# Mutating a nanobody against the UPF0235 protein GX648_06580

A lone glutamate stands out on one face of GX648_06580, a UPF0235 protein from the TACK group of archaea. It is the only acidic residue in a binding site rich in lysines and hydrophobic side chains. Here we follow a nanobody designed against that site, one mutation at a time.

Target sequence: MKINETKDGTTISIFVKPNSPKFKIEYDHEDIIVHSTEEPVKGKVNKEIIKEVGKLLGSKVEIISGLTSKQKVLLIINADKTDVEHTLKRAV

Starting nanobody: EVQLVESGGGLVQTGGSLRLSCTASGSIIDFAMWGWYRQVPGTQYELVAGITASGIPLYEDSVKGRFTISRDNAKNTLYLQMNSLKPEDTGMYYCAGFTVDDDDDSWGQGTQVTVSS

Predicted starting complex, target first:
């Protein structure tokens, strides 16, 4: 898994698949795949990711890399790495 | 509700510069992202640059190194400094912001940027 501790929280490296029938996060050979229900227009995918990942992890989420790319890095603000790992593994 | 007003667009030659401004009427504290989008008629909106709530600037690859996004909280204003402009940067530029828990994004009226060869 591409999960790293930082001074501001925990970062996760994700790959985004847009236009999915439902929002979900899957864990595939250490990769984190986020399925977004939105079309990749007008920032709708980014908005859904920030909202749904934040809801899942109980923390504020920011995109810090990959603004217009399917490969993104998220910052989970003030989140502990171990808590993030455990929550993502249970959600799969 | 937050109203966004853009300014600073215009006609400029290739290699030139423009600075776009977006002034918010109301609180921007709940914006998860405050950024710039552009559209050429007949195409989809392109997300150009954004600033996260914590102030991290992000850019799409084609503008990285040429554009600089910044925010002045005292003036409630978002800026986009556009340098080394190319004809493919031509489009209507919109300032937009969204909150995680709000159904409505805030969008400006747009400001036209035209880059001649």
């Amino acid at each position: 898994m591409k999960i790293n501790e930082t001074k501001d929280g925990t970062t996760i490296s994700i790959f985004v698949k847009p236009n999915s029938p439902k929002f979900k996060i899957e864990y595939d050979h250490e990769d984190i795949i986020v399925h977004s229900t939105e079309e990749p227009v007008k920032g709708k995918v980014n908005k859904e990711i920030i909202k749904e990942v934040g809801k899942l992890l109980g923390s504020k989420v920011e995109i810090i890399s990959g603004l217009t790319s399917k490969q993104k890095v998220l910052l989970i603000i003030n989140a502990d790495k171990t808590d993030v790992e455990h929550t993502l593994k249970r959600a799969v | 509700e937050v109203q966004l007003v853009e300014s600073g667009g215009g006609l400029v030659q290739t290699g030139g510069s423009l600075r776009l401004s977006c002034t918010a009427s109301g609180s921007i504290i709940d914006f998860a992202m405050w950024g710039w989008y552009r559209q050429v008629p007949g195409t989809q909106y392109e997300l150009v640059a954004g600033i996260t709530a914590s102030g991290i600037p992000l850019y799409e690859d084609s503008v990285k190194g040429r554009f600089t996004i910044s925010r002045d909280n005292a003036k409630n204003t978002l800026y986009l400094q556009m340098n080394s402009l190319k004809p493919e940067d031509t489009g209507m530029y919109y300032c937009a912001g969204f909150t995680v828990d709000d159904d409505d994004d805030s969008w400006g009226q747009g400001t036209q940027v035209t880059v001649s060869s």

All structures and outcomes here are computed predictions rather than measurements, so real binding may differ. Each round mutates the current lead, meaning the best nanobody so far. Residues are numbered sequentially along each chain, without an antibody numbering scheme.

## Round 1: F98D

Can an aspartate replace the nanobody's F98, a CDR3 residue that rests against the target's K47 and I50? The calculation disfavors the swap, and the starting design stays.

The mutant has no reliably predicted position on the target. An acid might seem a natural partner for K47, but it probably cannot replace a ring that covers I50 and the lysine's hydrocarbon stem.

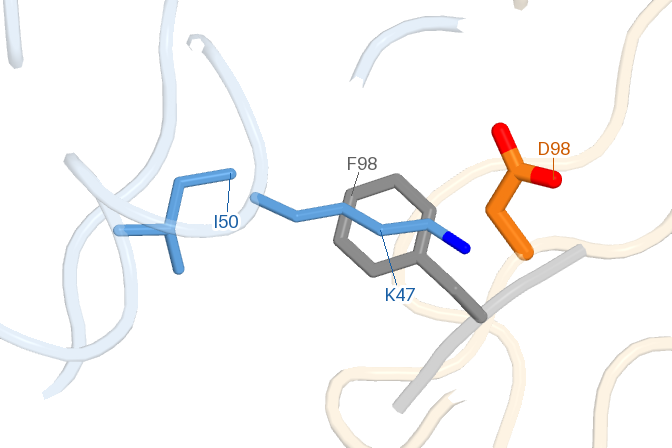
F98D beside the target's K47 and I50, with the old side chain in gray, the new one in orange and target residues in blue. Throughout, dashed lines are the polar contacts of just the one model drawn; some don't hold up in repeat predictions, and the text doesn't count them.

## Round 2: T99D

What about an aspartate next door at T99, which only grazes the target's K47? This mutation is favored, and T99D joins the current lead.

D99 still makes little contact with K47, but the nanobody's V100 now packs against the target's I50. The benefit may come from a shift in CDR3, or from added negative charge near a lysine-bearing helix.

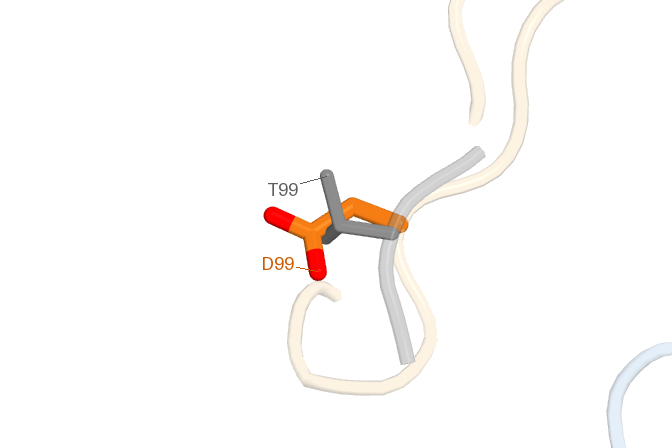
T99D, with no target residue near enough to be drawn.

## Round 3: T52S

In CDR2, T52 both hydrogen-bonds to and packs against the target's glutamate, E62. Would serine do as well? The calculation disfavors it, so threonine stays.

No dependable complex emerges. Serine keeps the hydroxyl but lacks the methyl group, which suggests that threonine's shape helps to fill the space or aim the hydrogen bond.

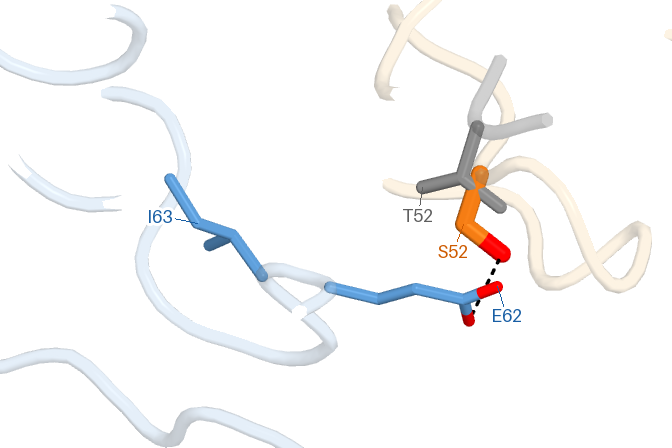
T52S with the target's E62 and I63.

## Round 4: M33Q

M33 in CDR1 lightly brushes the target's L67. How does glutamine, similar in length but polar, compare? It is disfavored, leaving the current lead unchanged.

Q33 skims the target's N46, I50 and L67 without settling against any of them. A likely cost is placing an amide near hydrophobic residues with no hydrogen bond to the target in return.

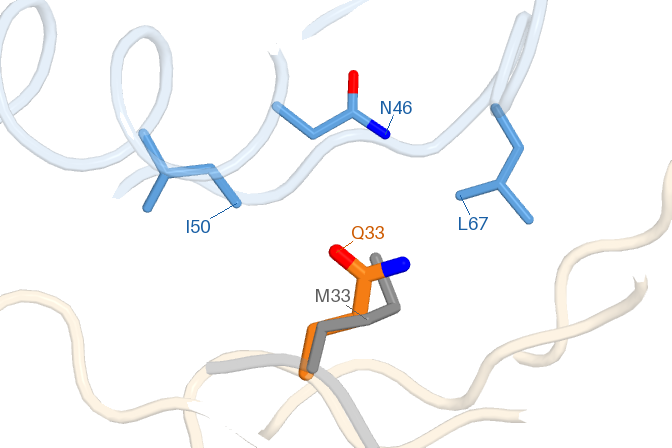
M33Q with the target's N46, I50 and L67.

## Round 5: I56Y

Is tyrosine a match for the target's I64, which currently lies against I56 of CDR2? The calculation disfavors the larger residue, and I56 remains.

The mutant's placement is too uncertain to read contacts from. A long, flat ring may simply fit this strand less well than a compact, branched side chain.

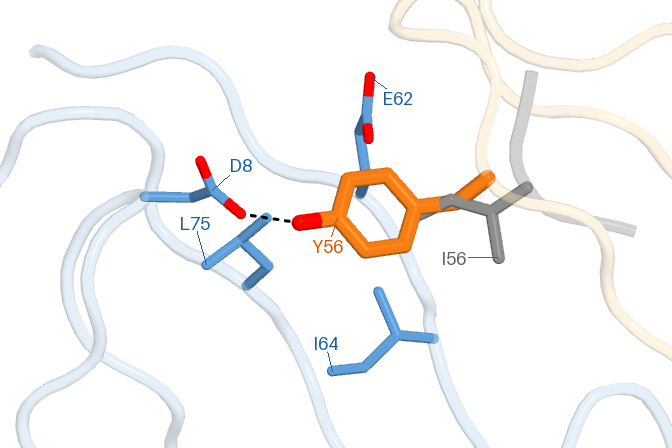
I56Y with the target's D8, E62, I64 and L75.

## Round 6: T52R

Could arginine trade T52's hydrogen bond and packing with the target's E62 for a salt bridge? T52R is strongly disfavored and is dropped.

The prediction offers no convincing arrangement of the two proteins. Taken with serine, this suggests that position 52 needs threonine's particular size and shape, which an opposite charge cannot make up for.

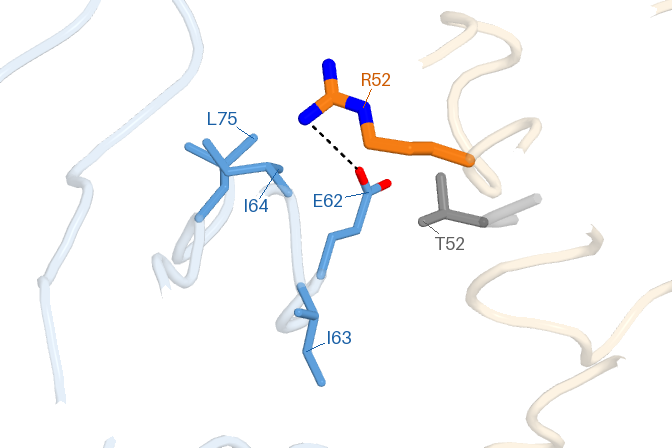
T52R with the target's E62, I63, I64 and L75.

## Round 7: A32K

A32 in CDR1 makes only glancing contact with the target's I50. What happens with a lysine's longer reach? The calculation disfavors it by a wide margin, so the current lead holds.

The nanobody can no longer be placed with confidence. Repulsion from the target's nearby K60 is a plausible cause.

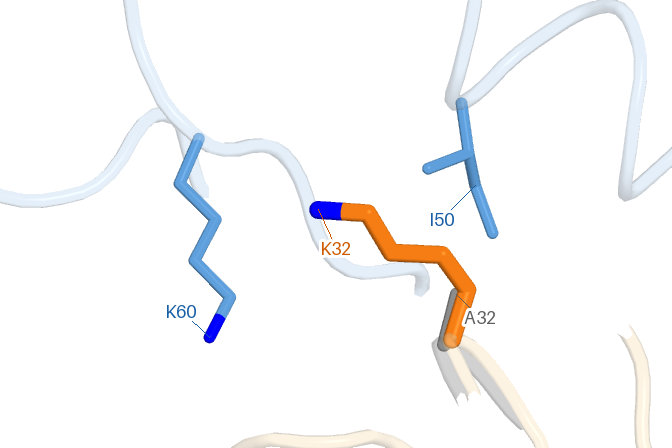
A32K laid onto the earlier design's pose, with the target's I50 and K60.

## Round 8: D102E

D102 in CDR3 has a backbone hydrogen bond to the target's K47. Does lengthening it to glutamate matter? It does: the calculation favors D102E, which is carried forward with T99D.

E102 keeps that bond, and its neighbor D103 gains a backbone hydrogen bond to K47 as well. Since the charge is unchanged, the gain probably reflects how the loop sits around the lysine.

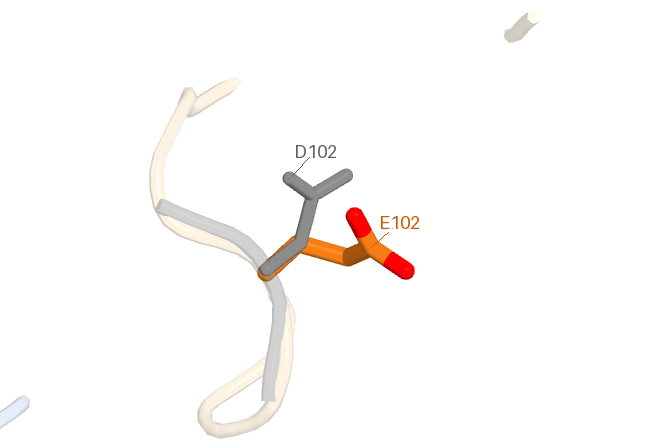
D102E, with no target residue close enough to appear.

## Round 9: I56Y

With E102 in place, how does tyrosine fare as a replacement for I56 against the target's I64? This time it is heavily disfavored, and isoleucine again stays.

Y56 does pack against I64, and the nanobody's Y37 gains a hydrogen bond to the backbone of the target's G43. However, F98 loses its packing against the target's K47 and I50. The bulkier ring seems to shift the nanobody, preserving a local contact at the expense of CDR3.

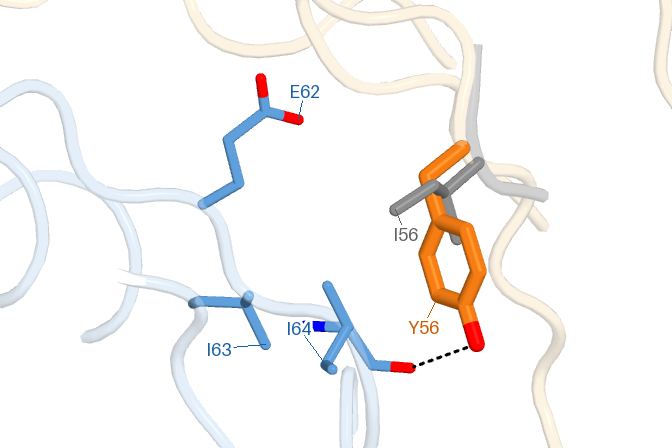
I56Y with the target's E62, I63 and I64.

## Round 10: A53R

A53 in CDR2 sits at the fringe of the target's E62. Can an arginine here engage that glutamate? The calculation strongly disfavors the mutation, and it is set aside.

R53 ends up close to the target's K60, where the like charges presumably repel. A long charged side chain has to suit the whole neighborhood it can reach.

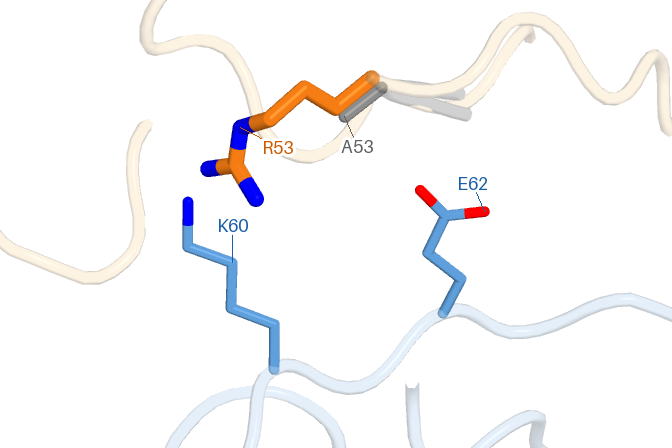
A53R with the target's K60 and E62.

## Round 11: M33Q

In the current lead, M33 now packs against the target's L67. Does glutamine behave differently in this setting? It is disfavored once more, so methionine is retained.

Q33 makes only faint contact with the target's N46 and L67. Both attempts suggest that the leucine is better served by a nonpolar partner.

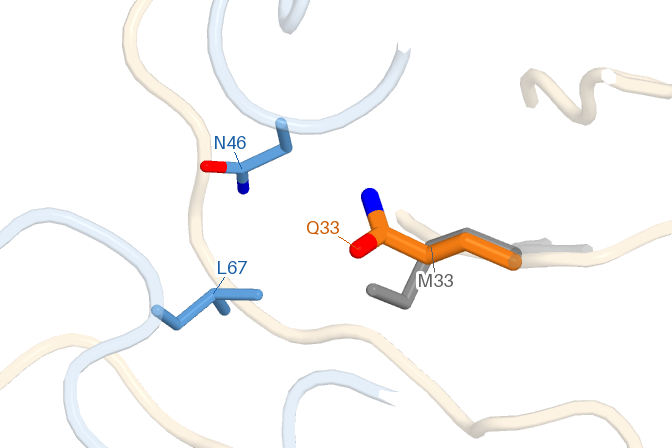
M33Q with the target's N46 and L67.

## Round 12: A32D

What if A32, still scarcely touching the target's I50, becomes an aspartate? The calculation favors the change, and A32D enters the current lead alongside T99D and D102E.

D32 forms a salt bridge with the target's K60. Charge pairing would explain both results at this position, since the lysine that attracts aspartate should repel the lysine of round 7.

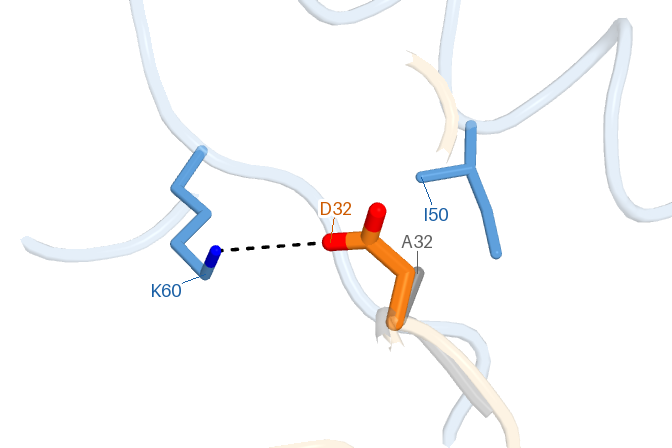
A32D with the target's I50 and K60.

## Round 13: V100I

V100 in CDR3 nestles against I50 and K51 on the target's helix. Is there room for isoleucine's extra carbon? Small as it is, the change is strongly disfavored, and valine stays.

I100 keeps the same packing partners, but the salt bridge from D32 to the target's K60 disappears. The added bulk may nudge the nanobody enough to pull that pair apart.

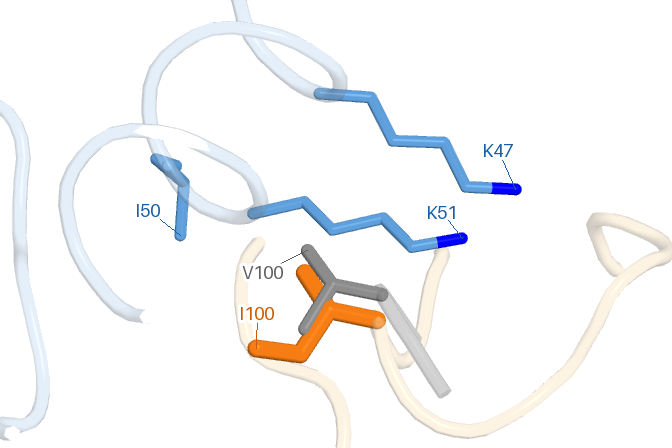
V100I with the target's K47, I50 and K51.

## Round 14: S54Y

S54 in CDR2 holds the target's E62 through both backbone and side-chain hydrogen bonds. Can tyrosine's hydroxyl stand in for serine's? The calculation heavily disfavors S54Y, which is discarded.

No trustworthy binding geometry is predicted. Tyrosine carries its hydroxyl much farther from the backbone, probably too far to reproduce serine's close fit around E62.

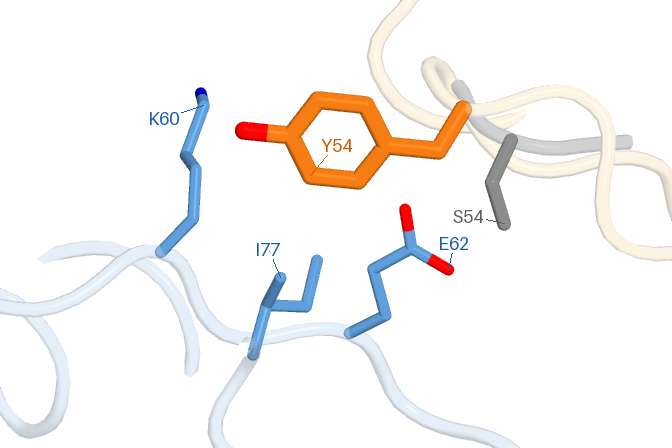
S54Y with the target's K60, E62 and I77.

## Round 15: V100L

Would leucine, which branches farther out, suit V100's place against the target's I50 and K51? It too is disfavored by a large margin, leaving V100 in the current lead.

Here the modelled complex is too uncertain to interpret. Leucine and isoleucine are each one carbon larger than valine, so size is the likeliest shared problem.

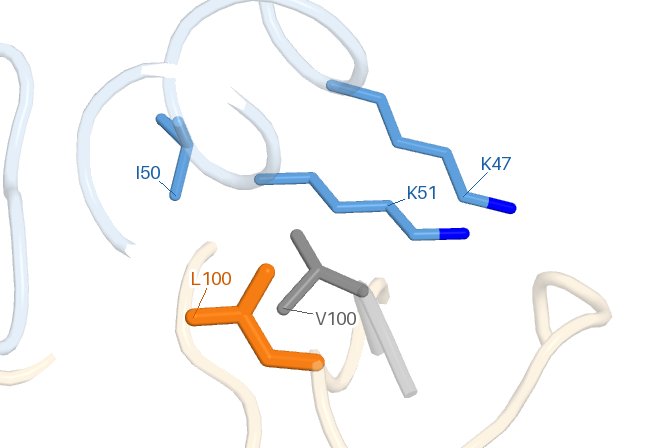
V100L with the target's K47, I50 and K51.

## Round 16: I56A

How does the contact with the target's I64 respond if I56 shrinks to alanine? The calculation strongly disfavors this mutation, and it is not kept.

A56 has no consistent contact with the target. Alanine appears too short to reach I64 and tyrosine too bulky to sit there comfortably, with isoleucine fitting between the two.

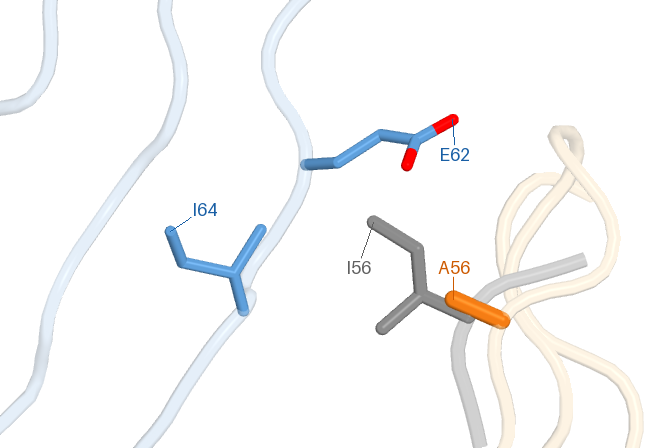
I56A with the target's E62 and I64.

## Round 17: Y59R

Y59 in CDR2 has only a marginal contact with the target's L67. Is it free to become arginine? Y59R is sharply disfavored, and the current lead stands.

The prediction settles on no clear binding mode. So light a contact does not explain so large an effect, though the tyrosine may help support the nanobody's own structure.

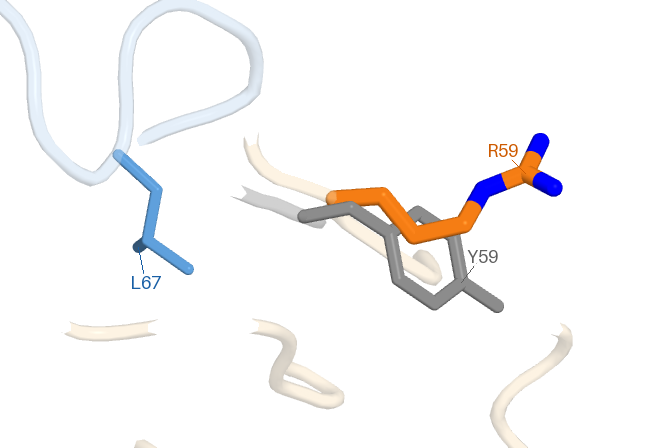
Y59R with the target's L67.

## A32D, T99D and D102E together

The best design overall carries A32D, T99D and D102E. The calculation strongly favors it over the starting nanobody and predicts its interface with confidence.

Final nanobody: EVQLVESGGGLVQTGGSLRLSCTASGSIIDFDMWGWYRQVPGTQYELVAGITASGIPLYEDSVKGRFTISRDNAKNTLYLQMNSLKPEDTGMYYCAGFDVDEDDDSWGQGTQVTVSS

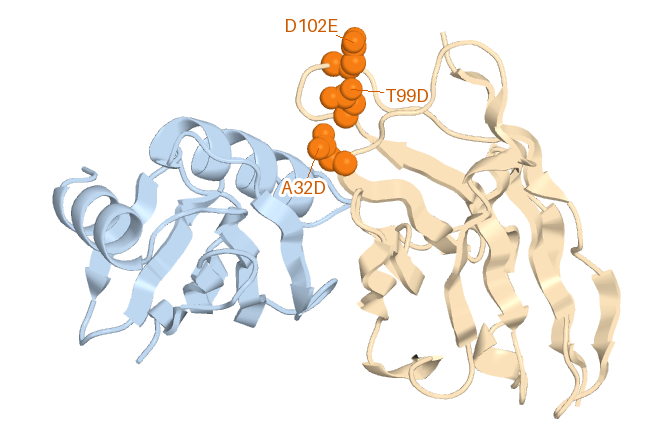
The whole final complex, with the target in pale blue, the nanobody in pale orange and the side chains that differ from the start as orange spheres.

## What this target wants from a binder

The predictions favor acidic residues near the target's lysines. The nanobody's D32 pairs with K60, while CDR3 surrounds K47 with a salt bridge from D105 and backbone hydrogen bonds from E102 and D103. Aspartate is also favored at position 99, apparently indirectly. For the target's E62, the preferred partners are the small hydroxyl-bearing T52 and S54.

Hydrophobic contacts are favored at particular sizes: F98 and V100 against the target's helix around I50, I56 against I64, and M33 against L67. The remaining contacts go untested by mutation. The nanobody's Y37, Y45 and W107 pack around the target's K42, and its L47, L58 and E60 cover the target's I63, I64, L67 and T68.

The predictions argue against positive charge at nanobody positions 32 and 53, near the target's K60, and against polar replacements for M33 or F98. They also disfavor extra bulk at 52, 54, 56 and 100, trimming at 52 or 56, and arginine at 59. What they favor is keeping the close packing intact and tuning the acidic residues around it.